Designing an antibody Fv against an archaeal DNA-binding protein

The target is a DNA-binding protein from Archaea, possibly a single domain of it: MLMRQILIPEARQRIENIRMVKPDFAERVEITLIQMFQSGQLKGATPLTDEQLKQILQRMQGKKPDFRIRRAGFDE

The starting binder is an antibody Fv with a heavy chain (HC) and a light chain (LC): VH: QVQLQESGPGLVKPSETLSLTCTVSGGSINNLLYRWGWIRQPPGKGLEWIGSIRVGVSTYYNPSLKSRVTISVDTSKNQFSLKMNSMTAADTAVYYCARLHLSVDRSSGFMLNLAFDYWGQGTLVTVSS VL: QSALTQPPSVSGAPGQRVAISCTGSSANIGGISAVHWYQQLPRTAPKLLIYGNNKRPSGVPDRFSGSQSGTSASLVITGLQPEDEADYFCQSRDDSLSADVFGTGTKVTVL

Modelled complex:
């Protein structure tokens, strides 16, 4: 329900695939996304694409340089 | 403000099933940022986590109790419940319900905090013939 | 599943400093999980005192502080007050079991 507002179908499926093998990591991802959404940090960017989700996942795993998701939908 | 209240019998006979209900007021239990848990404390002893539920997602159980514990939810009554089968004298304890608040600390590498921020007052359950 | 290890008791005079250790393993404290602390006054429910290793909820005095290093965590009470006499429990999560684990508990006595 809430996740449909945050993620497109392909990205939601990626979360479910992660849950099957790493349930605790999937929960961490979901909580991160919900907190970002409720604080307005994703305004103009939702629903996130699968590529945008992958970028967040890489940052959470420490595999990508610091970048910020802009309130204005990544056009900066 | 969120409040939790346990209800159920204070006395259970050996081999019977304990059934407790936690009523939540001041907020919805159907919220993805929370888990709802049961913790028990035998008299004069420490705290033991029994299990938790994340509504619509999953239920989590203490491995040592998993075979005889069921946690369920009734969202229409804003309640969650504990059933524990095959009670023995060793299960005599104060039983607490509590809210587990899930948060992510992005400044510490996206660490997930799972802390019990609101507790019920507890209810003593005695197992005696 | 193993509990987190705490000393059974500590004591101090009013105004003094006491420290309570919480020792686990790489599966819980040394892993990706933060440590939380609870105060349980006599005949009451536990109350969240410290979360996320070192954060205080609103209303908790700054004489309470927490830290984590390696597979251990510590709760420090400075300026010990008579009302601080209580049981204190740490808690963490074993991510491999998706299980919450409490410490064995420490009774703080104010002399």

The site is mostly helical. Target Asp24, Glu27 and Glu30 form an acidic patch, beside a less polar surface of Ile31, Thr32, Ile34 and Met60. Binder residues carry HC or LC, and all others belong to the target. Numbering is sequential along each chain.

All structures and outcomes here are computed rather than measured, with each change judged by how a structure prediction model rates the interface. Every round is compared with the best design so far, called the reference.

Round 1. What happens with HC L102R and HC F110Y, both in CDR-H3?

Result: The predicted effect is positive, and both mutations enter the reference. HC Arg102 keeps the leucine's contacts with Glu27 and Ile31 and adds salt bridges to Glu27 and Glu30, a plausible source of the gain. HC Tyr110 stays against Thr32 but trades Met60 for Phe67. The binder shifts, and HC Leu33 loses its hydrophobic contacts.

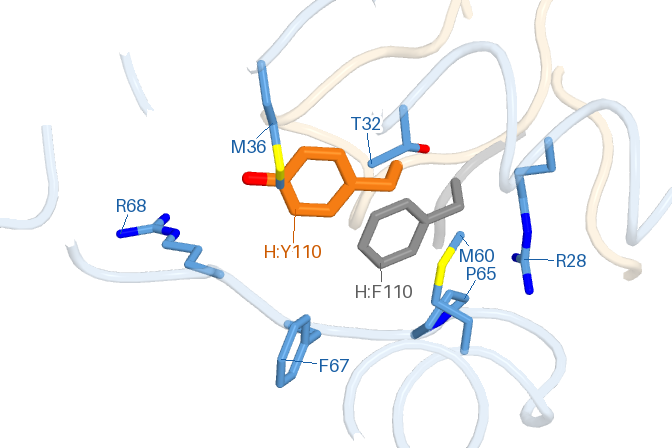
HC F110Y, with the old side chain gray, the new one orange, and target residues including Thr32, Met60 and Phe67 blue. Only one of the repeated predictions is pictured each time, with dashes for its possible hydrogen bonds; the discussion ignores those that don't recur across predictions.

Round 2. How about HC R102L with HC M111T?

Result: The predicted effect is negative, so the reference stands. HC Leu102 cannot form the two salt bridges, and the shorter HC Thr111 loses the methionine's contact with Lys64. The pose also moves, and either loss could matter.

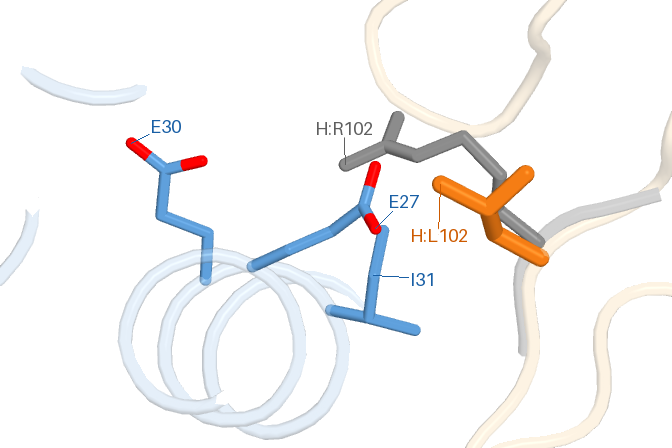
HC R102L beside target Glu27, Glu30 and Ile31.

Round 3. What if HC L114M in CDR-H3 joins LC D95R in CDR-L3?

Result: The pair has a strongly negative predicted effect. HC Leu114 only grazes Glu27, while LC Asp95 sits near the similarly charged Asp24. Reversing that charge looks attractive, yet the variant cannot be placed reliably, so contacts offer no explanation.

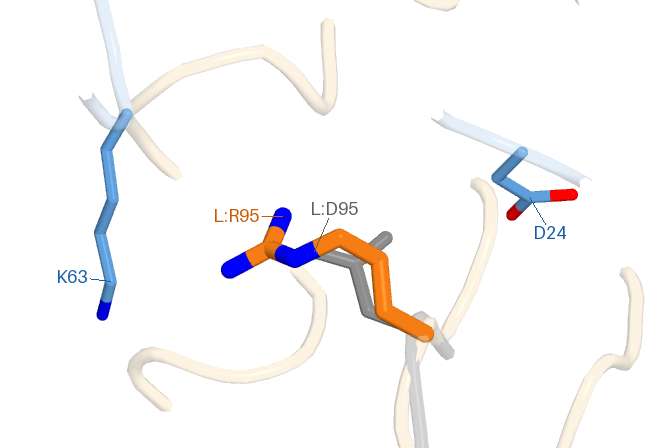
LC D95R, laid onto the earlier design's pose, near target Asp24 and Lys63.

Round 4. What do HC R102Q and LC D95E do?

Result: Their predicted effect is negative. In a shifted pose, neutral HC Gln102 keeps Ile31 but loses both glutamates, again suggesting that positive charge helps here. LC Glu95 remains acidic and hardly reaches Asp24.

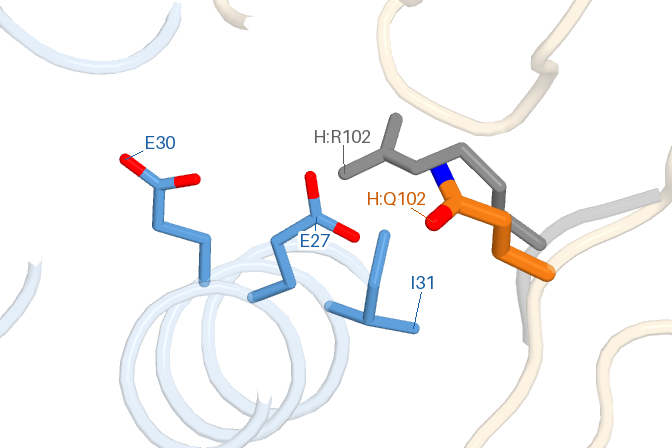
HC R102Q with target Glu27, Glu30 and Ile31.

Round 5. Where do HC R35N, HC Y110F and LC S26W take us?

Result: The prediction is strongly negative. The mutations remove a CDR-H1 arginine paired with Glu27, take the hydroxyl off the ring beside Thr32 and Phe67, and enlarge a CDR-L1 residue near Lys63. The lost charge is a reasonable suspect, but there is no dependable pose to inspect.

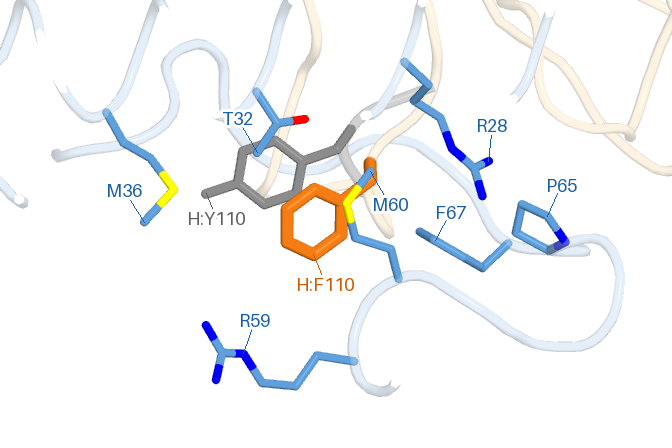
HC Y110F among target Thr32, Met60 and Phe67.

Round 6. What would you expect from HC M111E and LC S98Y?

Result: The predicted effect is large and negative. In the reference, HC Met111 rests on Lys64, and LC Ser98 brushes Pro23 and Asp24. Glutamate could in principle pair with the lysine, but the modelled complex is too uncertain to show what either new side chain does.

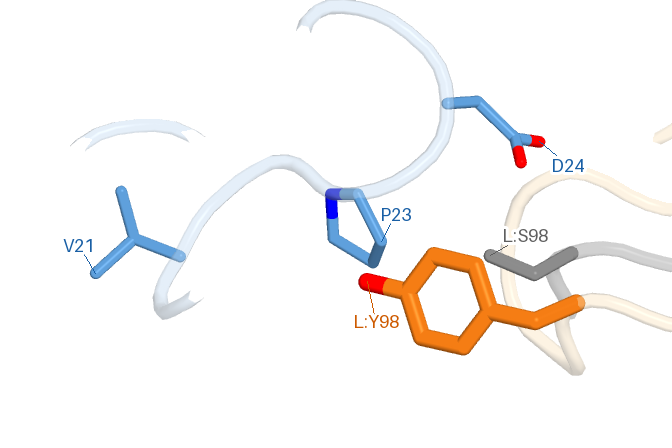
LC S98Y near target Val21, Pro23 and Asp24.

Round 7. And HC S103A with LC S26E?

Result: The predicted effect is strongly negative. Both serines make only marginal contact, HC Ser103 with Ile31 and Gln35, and LC Ser26 with Lys63. No trustworthy pose emerges, and such light contacts do not explain the drop.

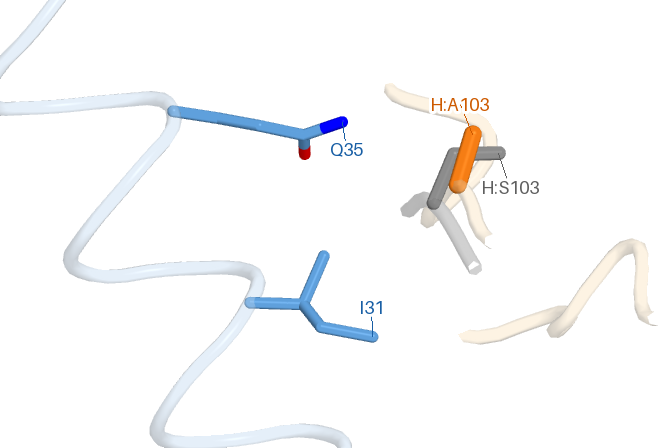
HC S103A beside target Ile31 and Gln35.

Round 8. What follows from HC R102L, HC Y110W and HC L114R, all in CDR-H3?

Result: The predicted effect is strongly positive, and all three are carried forward. HC Leu102 gives up its salt bridges, but HC Arg114 forms new ones with Asp24 and Glu27, where leucine made little contact. The broad HC Trp110 lies against Thr32, Arg59 and Met60, with a backbone hydrogen bond to Arg28.

As the binder shifts, HC Leu33 regains Ile31 and Ile34, and HC Tyr60 meets Pro23. The acidic patch may be better served by arginine at HC 114 than at HC 102, although this round cannot divide the credit.

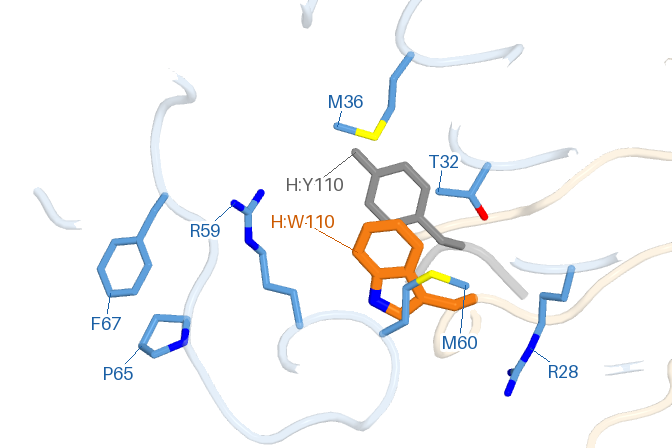
HC Y110W among target Arg28, Thr32, Arg59 and Met60.

Round 9. How does the design respond to HC R54F in CDR-H2 and HC V104I in CDR-H3?

Result: A strongly negative effect is predicted. The larger HC Ile104 keeps Ile31 and its backbone hydrogen bond to Gln35, and adds Arg28 and Thr32. However, HC Phe54 loses the arginine's salt bridges to Glu27 and Glu30, and HC Arg114 loses its bridge to Asp24. The missing charge pairs probably outweigh the extra packing.

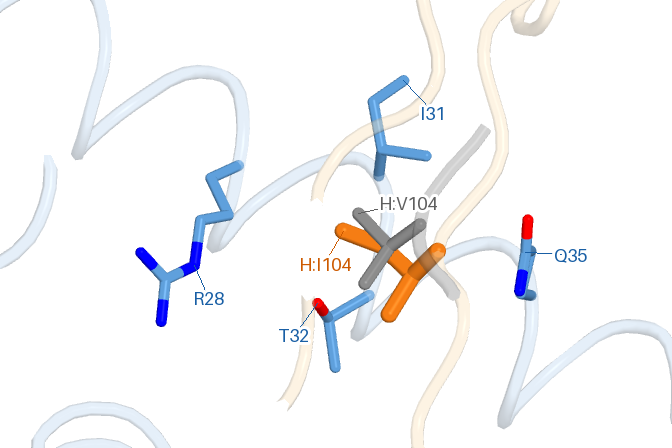
HC V104I with target Arg28, Ile31, Thr32 and Gln35.

Round 10. What about HC W110F with HC R114M?

Result: Together their predicted effect is strongly negative. The smaller HC Phe110 loses Arg59 but keeps the other contacts. HC Met114 touches Glu27 but has no charge to pair with it or with Asp24, which seems the greater cost.

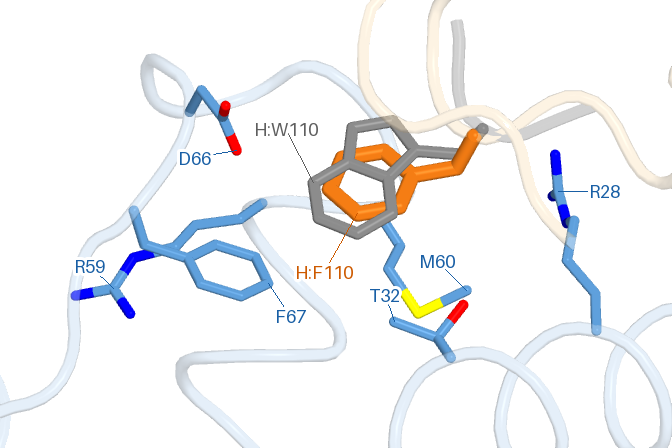
HC W110F near target Arg28, Thr32, Arg59 and Met60.

Round 11. What comes of HC L102I and HC R114Y?

Result: The predicted effect is negative by a wide margin. HC Ile102 keeps the same partners, while HC Tyr114 offers Glu27 a hydrogen bond and packing in place of two salt bridges. HC Leu112 also loses Glu27 and Ile31. A neutral hydrogen bond donor appears to be a poor substitute for arginine here.

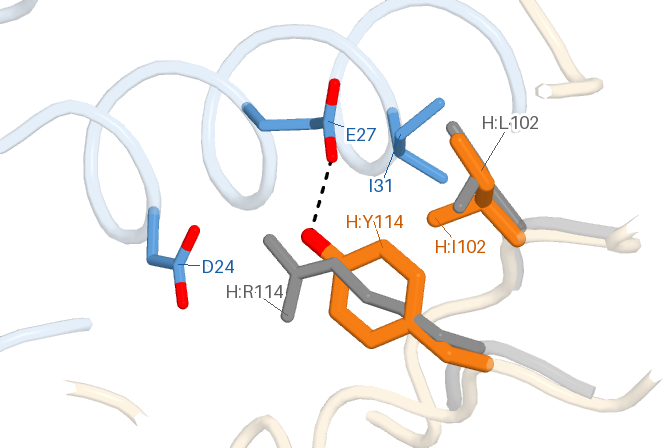
HC L102I and HC R114Y with target Asp24, Glu27 and Ile31.

Round 12. What if HC S58T and HC Y60W in CDR-H2 accompany HC L102M?

Result: The prediction is negative. HC Met102 preserves the packing against Glu27 and Ile31, HC Thr58 loses a faint contact with Glu27, and the bulkier HC Trp60 leaves Pro23. Aromatic rings often sit well on proline, so that loss may contribute.

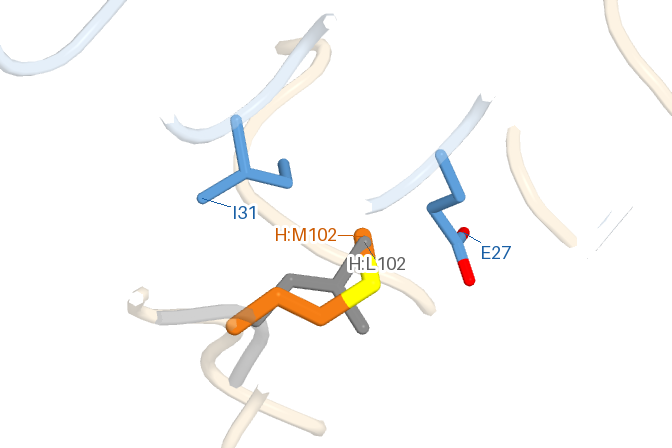
HC L102M beside target Glu27 and Ile31.

Round 13. How do HC W110F and HC N113Y fare?

Result: Their predicted effect is positive, and this becomes the reference. HC Phe110 again gives up Arg59, and neither residue at HC 113 holds a steady contact with the target. Elsewhere, HC Arg54 adds packing against Glu27, and LC Ser98 hydrogen-bonds to Asp24. Both contacts also appear in round 10, so they do not explain the gain by themselves. Since phenylalanine is tolerated here, that earlier drop more likely reflects the loss of HC Arg114.

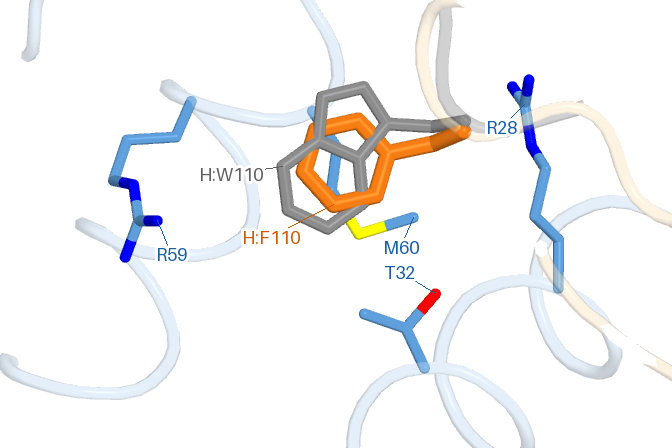
HC W110F with target Arg28, Thr32, Arg59 and Met60.

Round 14. What happens with HC R35Y, HC L102Q and LC D95A?

Result: The predicted effect is strongly negative. HC Tyr35 replaces a salt bridge to Glu27 with a hydrogen bond and packing, and HC Gln102 keeps only Ile31. LC Ala95 removes the like charge near Asp24, but any relief seems too small to offset the changes around Glu27.

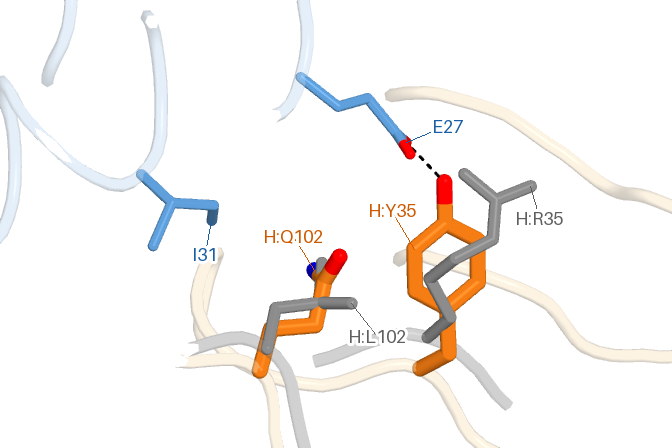
HC L102Q and HC R35Y beside target Glu27 and Ile31.

Round 15. What do you expect of HC L102A with LC S98Y?

Result: A large negative effect is predicted. The short HC Ala102 reaches Ile31 but not Glu27, and HC Arg54 loses its hold on that glutamate too. LC Tyr98 lies against Pro23 and Asp24 but lacks the serine's hydrogen bond. Both mutations may loosen the fit to the acidic patch.

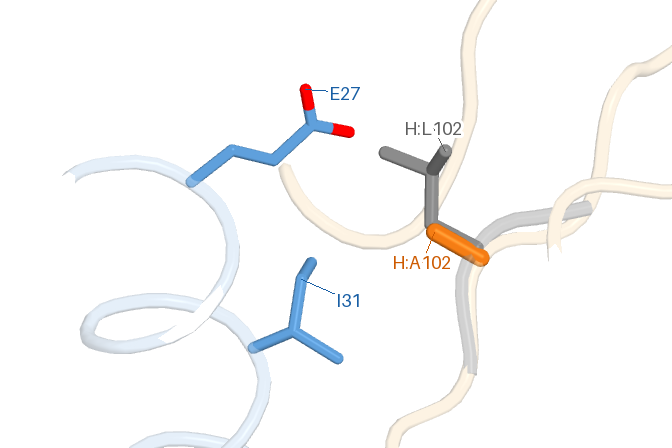
HC L102A near target Glu27 and Ile31.

The best design overall comes from round 13: VH: QVQLQESGPGLVKPSETLSLTCTVSGGSINNLLYRWGWIRQPPGKGLEWIGSIRVGVSTYYNPSLKSRVTISVDTSKNQFSLKMNSMTAADTAVYYCARLHLSVDRSSGFMLYRAFDYWGQGTLVTVSS VL: QSALTQPPSVSGAPGQRVAISCTGSSANIGGISAVHWYQQLPRTAPKLLIYGNNKRPSGVPDRFSGSQSGTSASLVITGLQPEDEADYFCQSRDDSLSADVFGTGTKVTVL

Its predicted interface is confident and ranks far above the starting one. Because HC 102 and HC 110 return to their original residues, the whole difference comes from HC N113Y and HC L114R.

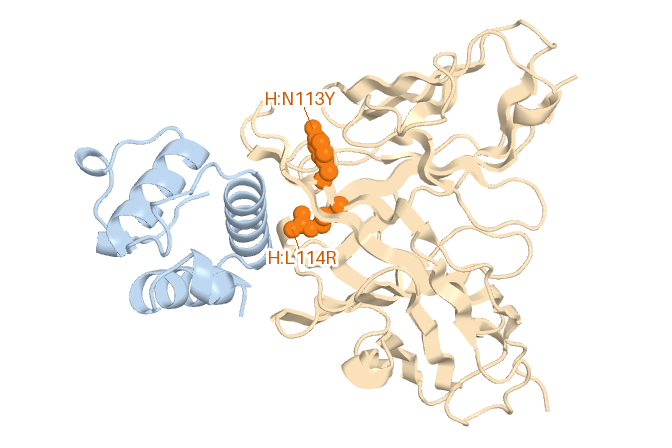
The final complex, with the target pale blue, the binder pale orange, and HC N113Y and HC L114R as orange spheres.

So what does this target want? The predictions favor positive charge around its acidic patch: HC Arg35 at Glu27, HC Arg54 at Glu27 and Glu30, HC Arg114 at Asp24 and Glu27, and LC Arg93 at Asp24, supported by the small hydrogen-bonding LC Ser98. They favor aliphatic side chains over Ile31 and Ile34, supplied by HC Leu32, HC Leu33, HC Leu102, HC Val104 and HC Leu112. Aromatic rings suit HC 110, against Thr32 and Met60, and HC 60, against Pro23, while any benefit from HC Tyr113 appears indirect.

The predictions disfavor designs that remove an arginine from the acidic patch without supplying another, shorten HC 102 or make it neutral and polar, or put tyrosine at LC 98. Each of these cautions is inferred from mutations made in combination.